The surface our binder covers is a short helix, the face of some neighboring strands, and the amino terminus of the target chain. It offers aromatic rings, small hydrophobic residues and positively charged arginines. The target is a Phage-Barnase-EndoU-ColicinE5/D-RelE like nuclease 3 domain-containing protein, possibly just one domain of it, and the binder is a helical minibinder of 67 residues.

Here is the target sequence: MARQIAVITKKVITLLSLSCPINTPIYIGPSNEAHMKSSHPRDFANYYPHIGLILSQPDYVGVNHKDASIEYVREFKANNDYVKVAVRIAANNYFVRSLYVLNPNRVANFINKGTLKKFDE

And here is the starting binder: QNEEEDEGEKSIEEIIMDILDLLDLIQYLAKQGDPASISKIRRNLREIERLIRELIREIRRQRRRRQ

Computed backbone of the complex, before any changes:
């Protein structure tokens, strides 16, 4: 069954101009975990234990305007990795859908374009 | 890895993943059992019905394109 793993905070709503209520739940279920593990098994093994940290204390957040998913990005400096967690909307419910390490060249582009916004101003 | 998504159509995989998300949530809501959770179950069941119709339509559409 699904469980609540995080909330969409006021800070994220403000930064991304979201229309959902403050503290709207973010869910994760067995199908989400299975998808993340099968899609990026090494990244899942390395970073899934940190998913709560990525969602609560990201370095960057953004919206993918194709599907309105919310993207949370945290730098793990010890490994020189930027890890993305994507939250997808289904029937006005928010679910964790993906977790993987970003290509470093793409991170720089996203920041320069403003599609990723710095979480701590 | 290229993200070439067909504009205006969800993939069959995406529709199935949306259905599975809602089923996982319904299991959680059923364990809560309060009136608000039951109301959310009804809403999500109606959405699953819509997604099943969309899934069947997309399967038929892709089969016609292949043949």
């Amino acid at each position: 069954m699904a469980r609540q793993i995080a909330v969409i905070t006021k800070k994220v709503i403000t930064l991304l101009s979201l229309s959902c209520p403050i503290n709207t739940p973010i869910y994760i279920g067995p199908s989400n975990e299975a998808h993340m593990k099968s899609s990026h098994p090494r990244d899942f093994a390395n970073y899934y234990p940190h998913i709560g940290l990525i969602l609560s204390q990201p370095d960057y957040v953004g919206v993918n305007h194709k599907d309105a998913s919310i993207e949370y990005v945290r730098e793990f400096k010890a490994n020189n990795d930027y890890v993305k967690v994507a939250v997808r909307i289904a029937a006005n419910n928010y679910f964790v859908r993906s977790l993987y390490v970003l290509n470093p060249n793409r991170v720089a582009n996203f920041i320069n374009k403003g599609t990723l916004k710095k979480f701590d101003e | 890895q290229n993200e070439e998504e067909d504009e205006g159509e969800k993939s069959i995989e995406e529709i199935i993943m949306d259905i599975l998300d809602l089923l996982d949530l319904i299991q959680y809501l059923a364990k809560q059992g309060d009136p608000a959770s039951i109301s959310k179950i009804r809403r999500n069941l109606r959405e699953i019905e819509r997604l099943i119709r969309e899934l069947i339509r997309e399967i038929r559409r892709q089969r016609r394109r292949r043949q």

All the structures and effects we will discuss come from computation, and none has been measured in an experiment.

The binder's first helix makes most of the contact. Its Asp18 forms salt bridges with target Arg88 and Arg97, and its Asp21 also pairs with Arg97. Further along, binder Leu22 and Leu25 lie against the strands, while Asp24 sits between the target's helix and amino terminus. We compare each variant with the baseline, meaning the best design so far.

We begin with D24N, in the first helix, and predicted affinity is higher. The aspartate lay against target Ala2, Gly29 and Pro30, and hydrogen-bonded to Ser31 and its backbone. Asparagine keeps a hydrogen bond to Ser31 and the backbone link to Ala2, but leans toward Met1, which binder Tyr28 now contacts too. With no salt bridge here, a neutral amide may be easier to bury, though the contacts don't establish that. D24N enters the baseline.

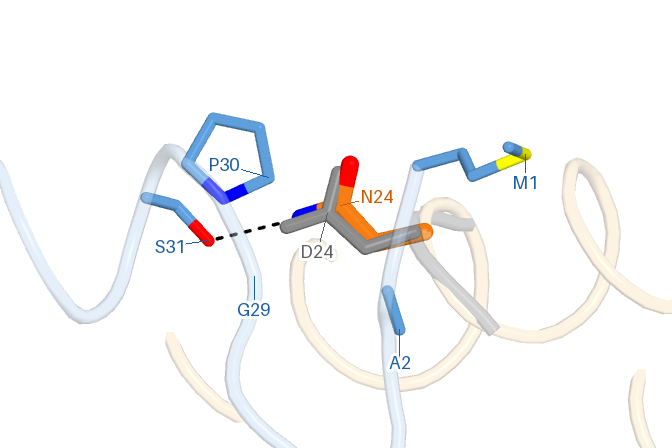
D24N beside target Met1, Ala2, Gly29, Pro30 and Ser31, with the old side chain in gray, the new one in orange and the target's residues in blue. Throughout, dashed lines are the polar contacts of just the one model drawn; the text follows the consensus of the predictions, so the two can differ.

E5Q, in the binder's amino-terminal loop, is predicted to be neutral. The glutamate had no lasting contact, and glutamine only grazes target Lys66. The baseline stays.

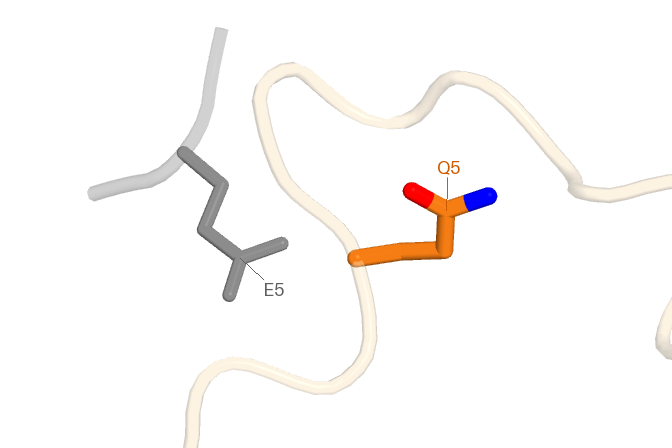
E5Q, with the old binder overlaid on the new pose and no target residue near enough to draw.

With E13R, early in the first helix, predicted affinity is essentially unchanged. Glutamate just brushed target His35, and arginine finds no regular partner. Even a charge reversal seems to matter little at this edge, and we leave it behind.

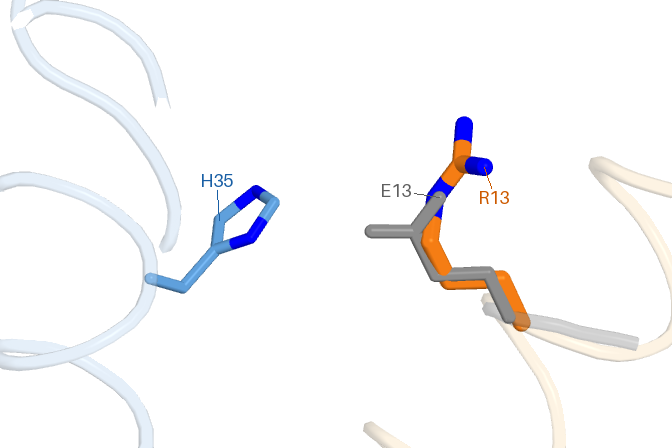
E13R and target His35.

Next come Y28A in the first helix and K40R in the second, a pair computed to be favorable. Alanine still touches target Met1, as the tyrosine did. Lys40 had no consistent partner, whereas arginine, with its broad guanidinium group, hydrogen-bonds to target Tyr27 and Asn93. Binder Met17 also gains contact with Ser31, and Leu22 with Phe95. Less bulk may let the helix settle while arginine anchors its neighbor, but we cannot divide the credit. Both mutations are carried forward.

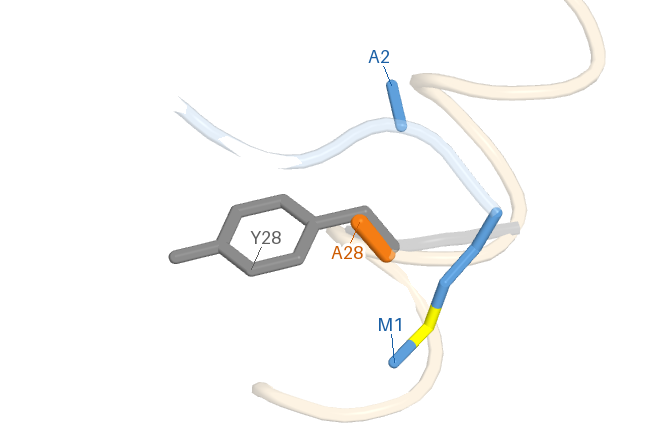
Y28A with target Met1 and Ala2.

Combining N24D and A28Y restores the starting residues at those positions, and predicted affinity is lower. Aspartate trades target Met1 for Gly29 and the Ser31 backbone, and tyrosine only skims Met1 and Ala2. Binder Leu22 loses Phe95, and Arg40 loses Tyr27. Evidently Arg40 alone does not sustain the earlier gains, so we keep Asn24 and Ala28.

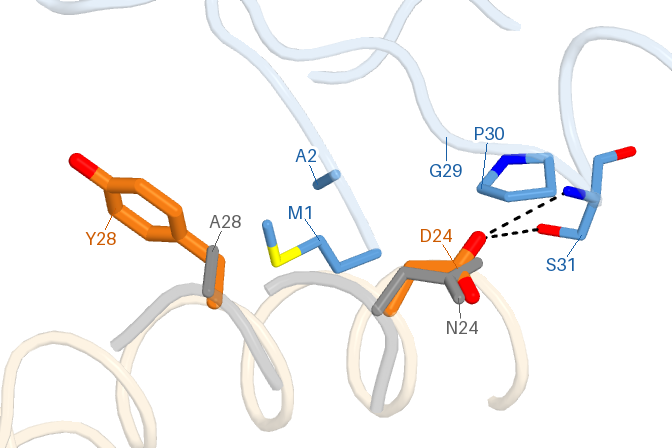
N24D and A28Y near target Met1, Ala2, Gly29, Pro30 and Ser31.

E13D with L25V, both in the first helix, is predicted to be strongly deleterious. Glu13 was marginal, but Leu25 nestled against target Tyr27, Asn93 and Phe95. The variant cannot be placed reliably on the target, so we have no new contacts to read. Valine is the likelier cause, being shorter and less suited to a helix. The pair is dropped.

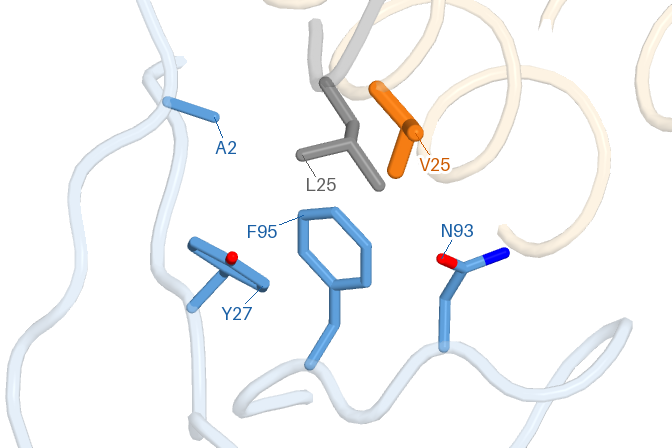
L25V with target Ala2, Tyr27, Asn93 and Phe95.

At the tip of the binder's loop, Q1V leaves predicted affinity about the same. Glutamine grazed target Tyr100 and Arg106, and valine holds on to nothing, so there was probably little to lose. We keep the baseline.

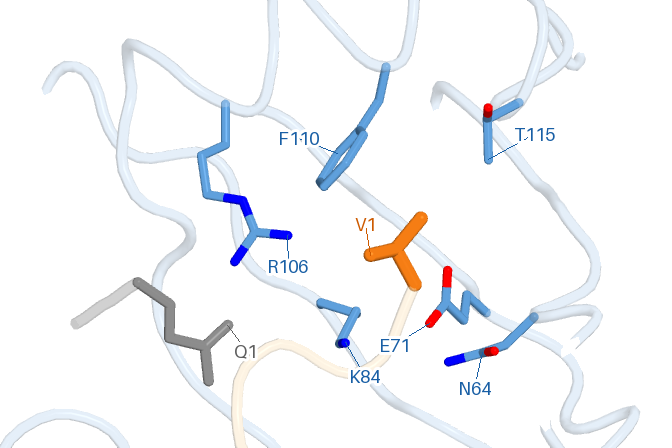
Q1V, with the old binder overlaid on the new pose, and target residues including Lys84, Arg106 and Phe110.

Now M17E and N24E, which together are predicted to be neutral. Met17 rested against target Ser31, His35 and Arg97; glutamate instead hydrogen-bonds to His35 and forms a salt bridge with Arg97. Glu24 retains the hydrogen bonds to Ala2 and Ser31, and reaches Gly29, Pro30 and the Ser31 backbone. The new bonds may only repay the cost of taking charges out of water, or one mutation may offset the other. Neither is retained.

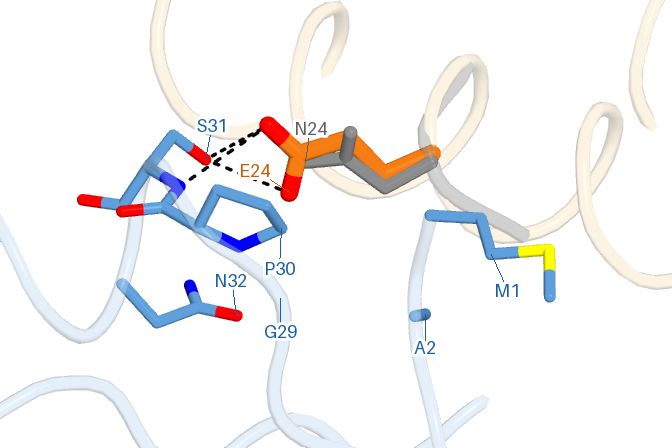
N24E among target Met1, Ala2, Gly29, Pro30, Ser31 and Asn32.

For D21Y with L25M, predicted affinity is far lower. Asp21 hydrogen-bonded to target Asn32, touched Phe95 and paired with Arg97, while Leu25 sat one helical turn along, also against Phe95. No dependable arrangement of the complex emerges. Tyrosine removes the charge and adds bulk, and methionine changes the hydrophobic shape, so either could be responsible. The baseline stands.

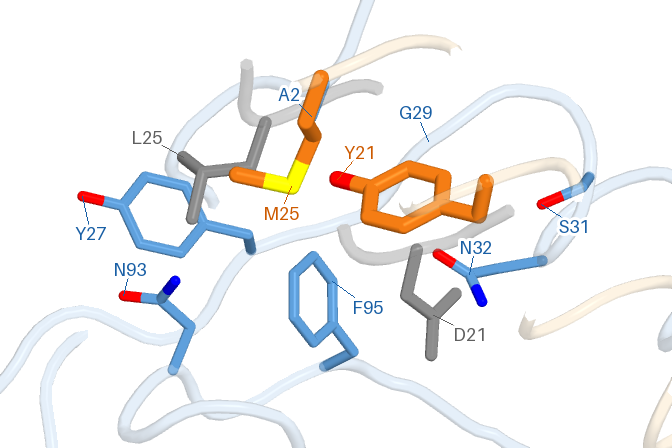
D21Y and L25M with target residues including Tyr27, Asn32, Asn93 and Phe95.

D21T together with N24Q is computed to be highly unfavorable. Threonine preserves the contacts with target Asn32 and Phe95 but cannot form the salt bridge to Arg97. Glutamine keeps asparagine's partners and adds Gly29 and Pro30. Nearby, binder Met17 loses Arg97, Leu22 loses Ala91, and Asp18 shifts from Ala90 toward Arg88. The missing charge at position 21 is the more plausible explanation, though this pair doesn't isolate it. We discard both.

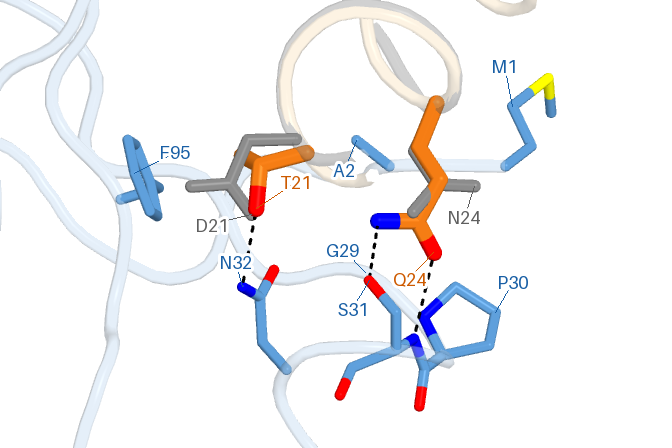
N24Q and D21T with target residues including Met1, Ala2, Ser31, Asn32 and Phe95.

E14Q, in the first helix, is predicted to be neutral. Glutamate was only loosely near target Arg88 and Arg97, and glutamine hydrogen-bonds to both. Exposed hydrogen bonds compete with water, which may be why they add so little. Glu14 stays.

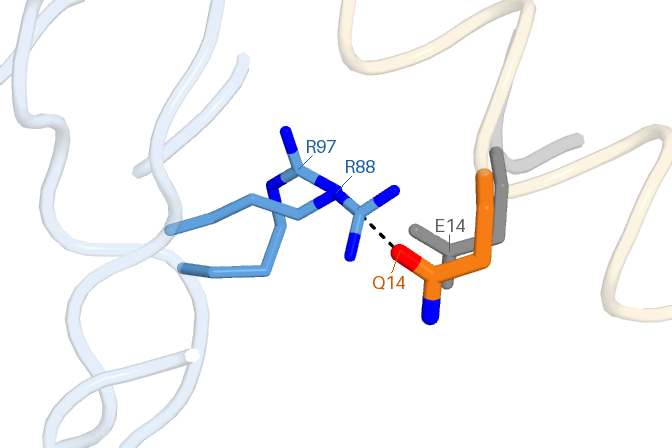
E14Q with target Arg88 and Arg97.

When E3Q is paired with A28I, predicted affinity is much lower. Position 3, in the loop, stays clear of the target with either residue. Isoleucine contacts target Ala2 and Tyr27, where alanine touched Met1. Binder Glu13 gains a hydrogen bond to His35, but Met17 loses Ser31, and Asp18 and Leu22 lose Ala90. This suggests that the branched side chain displaces the helix, and we do not keep the pair.

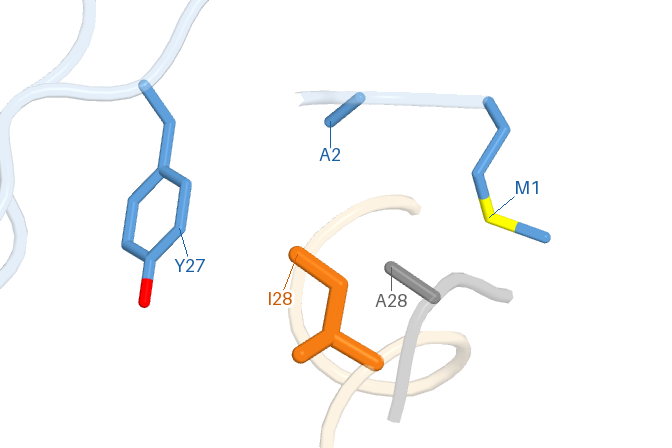
A28I beside target Met1, Ala2 and Tyr27.

The combination of E14D and L25Y is computed to be unfavorable. Aspartate improves on glutamate's glancing contacts, meeting target Arg88 and forming a salt bridge with Arg97. Tyrosine has the same partners as leucine: Tyr27, Asn93 and Phe95. Yet binder Arg40 loses its hydrogen bonds to Tyr27 and Asn93, and Leu22 loses Phe95. Perhaps the larger ring crowds its neighbors out. The baseline is unchanged.

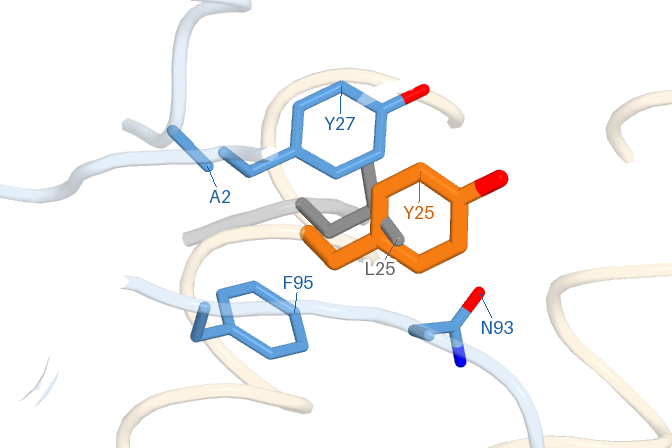
L25Y with target Ala2, Tyr27, Asn93 and Phe95.

D21N on its own is predicted to be deleterious. Asparagine has nearly the shape of aspartate and keeps target Asn32 and Phe95, but the salt bridge to Arg97 is gone. Binder Met17 and Asp18 also let go of Arg97, and Leu22 loses Phe95. We can infer that the charge at position 21 helps organize this whole region, which fits the tyrosine and threonine variants too. Asp21 stays.

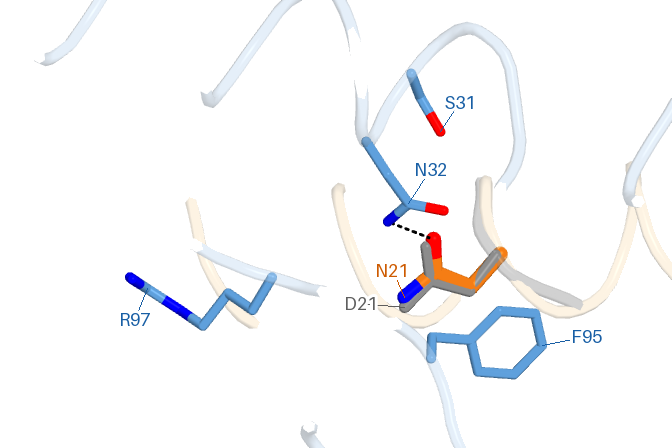
D21N with target Ser31, Asn32, Phe95 and Arg97.

Back in the loop, E5R makes no appreciable difference to predicted affinity. Glutamate had no partner, and arginine, like glutamine, merely brushes target Lys66. We pass over it.

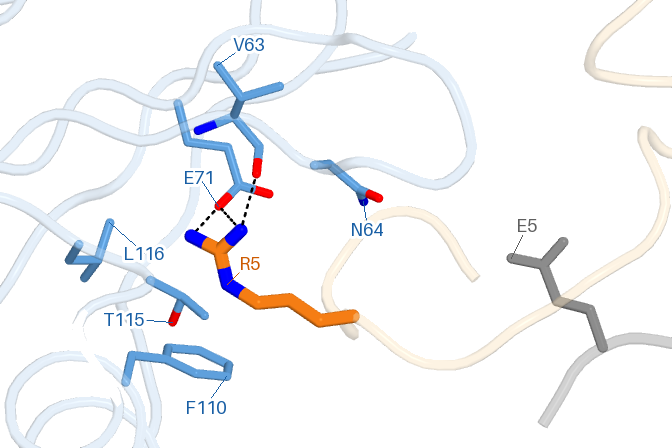
E5R, with the old binder overlaid on the new pose, and target residues including Val63, Asn64 and Glu71.

E14M is predicted to be neutral. Glutamate's faint contact with target Arg88 and Arg97 becomes a faint contact with Arg97 alone. This position seems to need neither charge nor polarity, and the baseline holds.

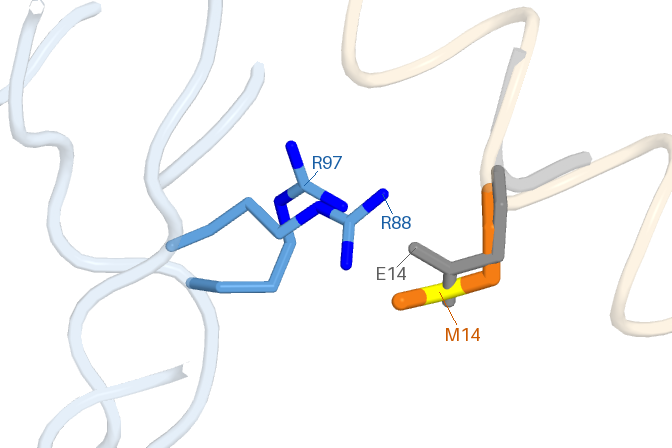
E14M with target Arg88 and Arg97.

L25V with R40M is computed to be very unfavorable. Leucine and arginine both engaged target Tyr27 and Asn93, and the variant has no trustworthy placement. Valine shortens the hydrophobic contact, while methionine cannot donate arginine's hydrogen bonds. Both variants containing Val25 fare this way, which points to the valine, although it is never tested alone. Neither mutation is kept.

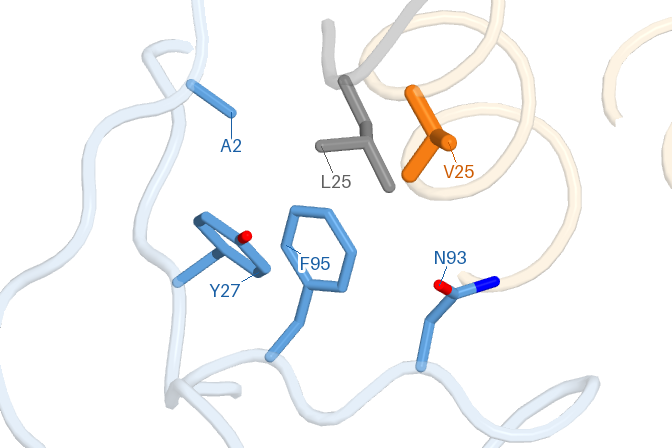
L25V near target Ala2, Tyr27, Asn93 and Phe95.

With Q1Y, predicted affinity holds roughly level. Tyrosine rests against target Arg106, which glutamine only grazed, but a contact from a presumably mobile chain end seems worth little. Gln1 remains.

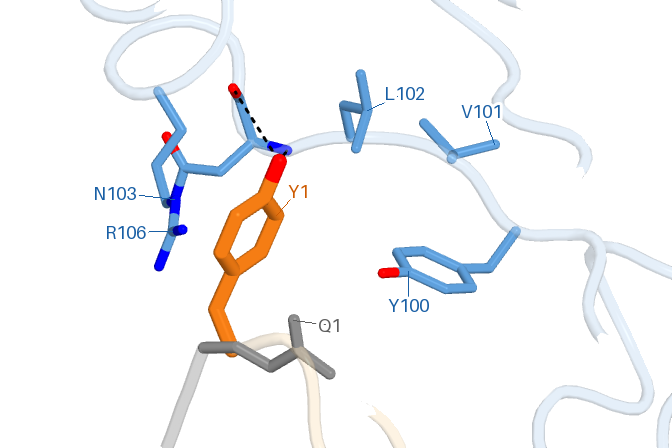
Q1Y with target residues including Tyr100, Leu102 and Arg106.

L23T in the first helix and N44L in the second are together predicted to be beneficial. Neither leucine nor threonine at position 23 engages the target. Asn44 hydrogen-bonded to target Asn93, whereas leucine only lightly touches Ala91 and Asn93, and binder Arg40 loses its bond to Tyr27. The contacts don't explain this gain. Leucine does favor a helix more than asparagine, but we cannot credit either mutation alone. Both join the baseline.

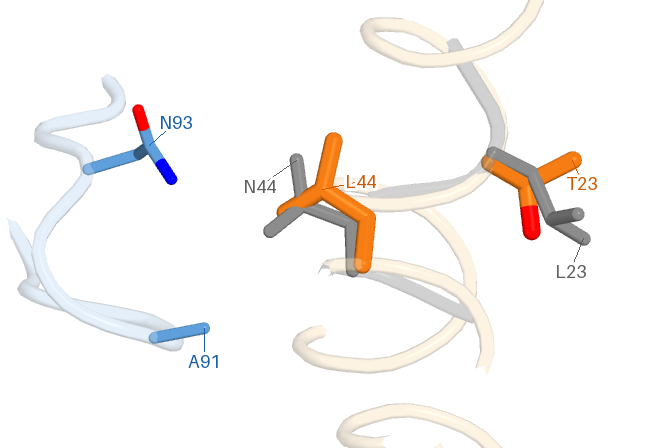
N44L and L23T with target Ala91 and Asn93.

That gives us the best design overall, carrying L23T, D24N, Y28A, K40R and N44L. Its predicted affinity is far higher than at the start, and its interface is modelled with confidence.

Here is its sequence: QNEEEDEGEKSIEEIIMDILDLTNLIQALAKQGDPASISRIRRLLREIERLIRELIREIRRQRRRRQ

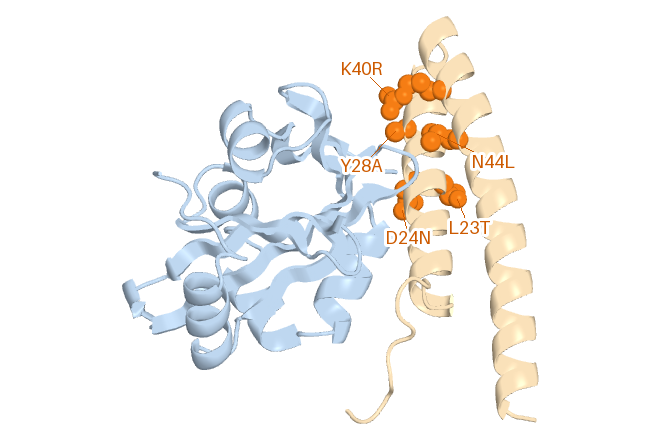
The final complex, with the target in pale blue, the binder in pale orange and the side chains that differ from the start as orange spheres.

So what does this target want from a binder? The predictions favor a helix that presents negative charge to the target's arginines, with Asp18 facing Arg88 and Arg97 and, most clearly, Asp21 facing Arg97. Beside these they favor hydrophobic contact, with binder Leu22 against Ala90, Ala91 and Phe95, and Leu25 against Tyr27, Asn93 and Phe95. Positions 18 and 22 are never varied, so their case rests on contacts alone.

Toward the target's amino terminus, the predictions favor a hydrogen-bonding side chain at binder position 24, with asparagine preferred over aspartate, and a small one at 28. In the second helix they favor Arg40 reaching target Asn93, and Leu44 in company with Thr23 on the first. Binder positions 1, 5, 13 and 14 offer little predicted gain. What they advise against is removing the charge at position 21 and, judging from paired mutations, replacing the leucine at 25 or putting a bulky side chain at 28.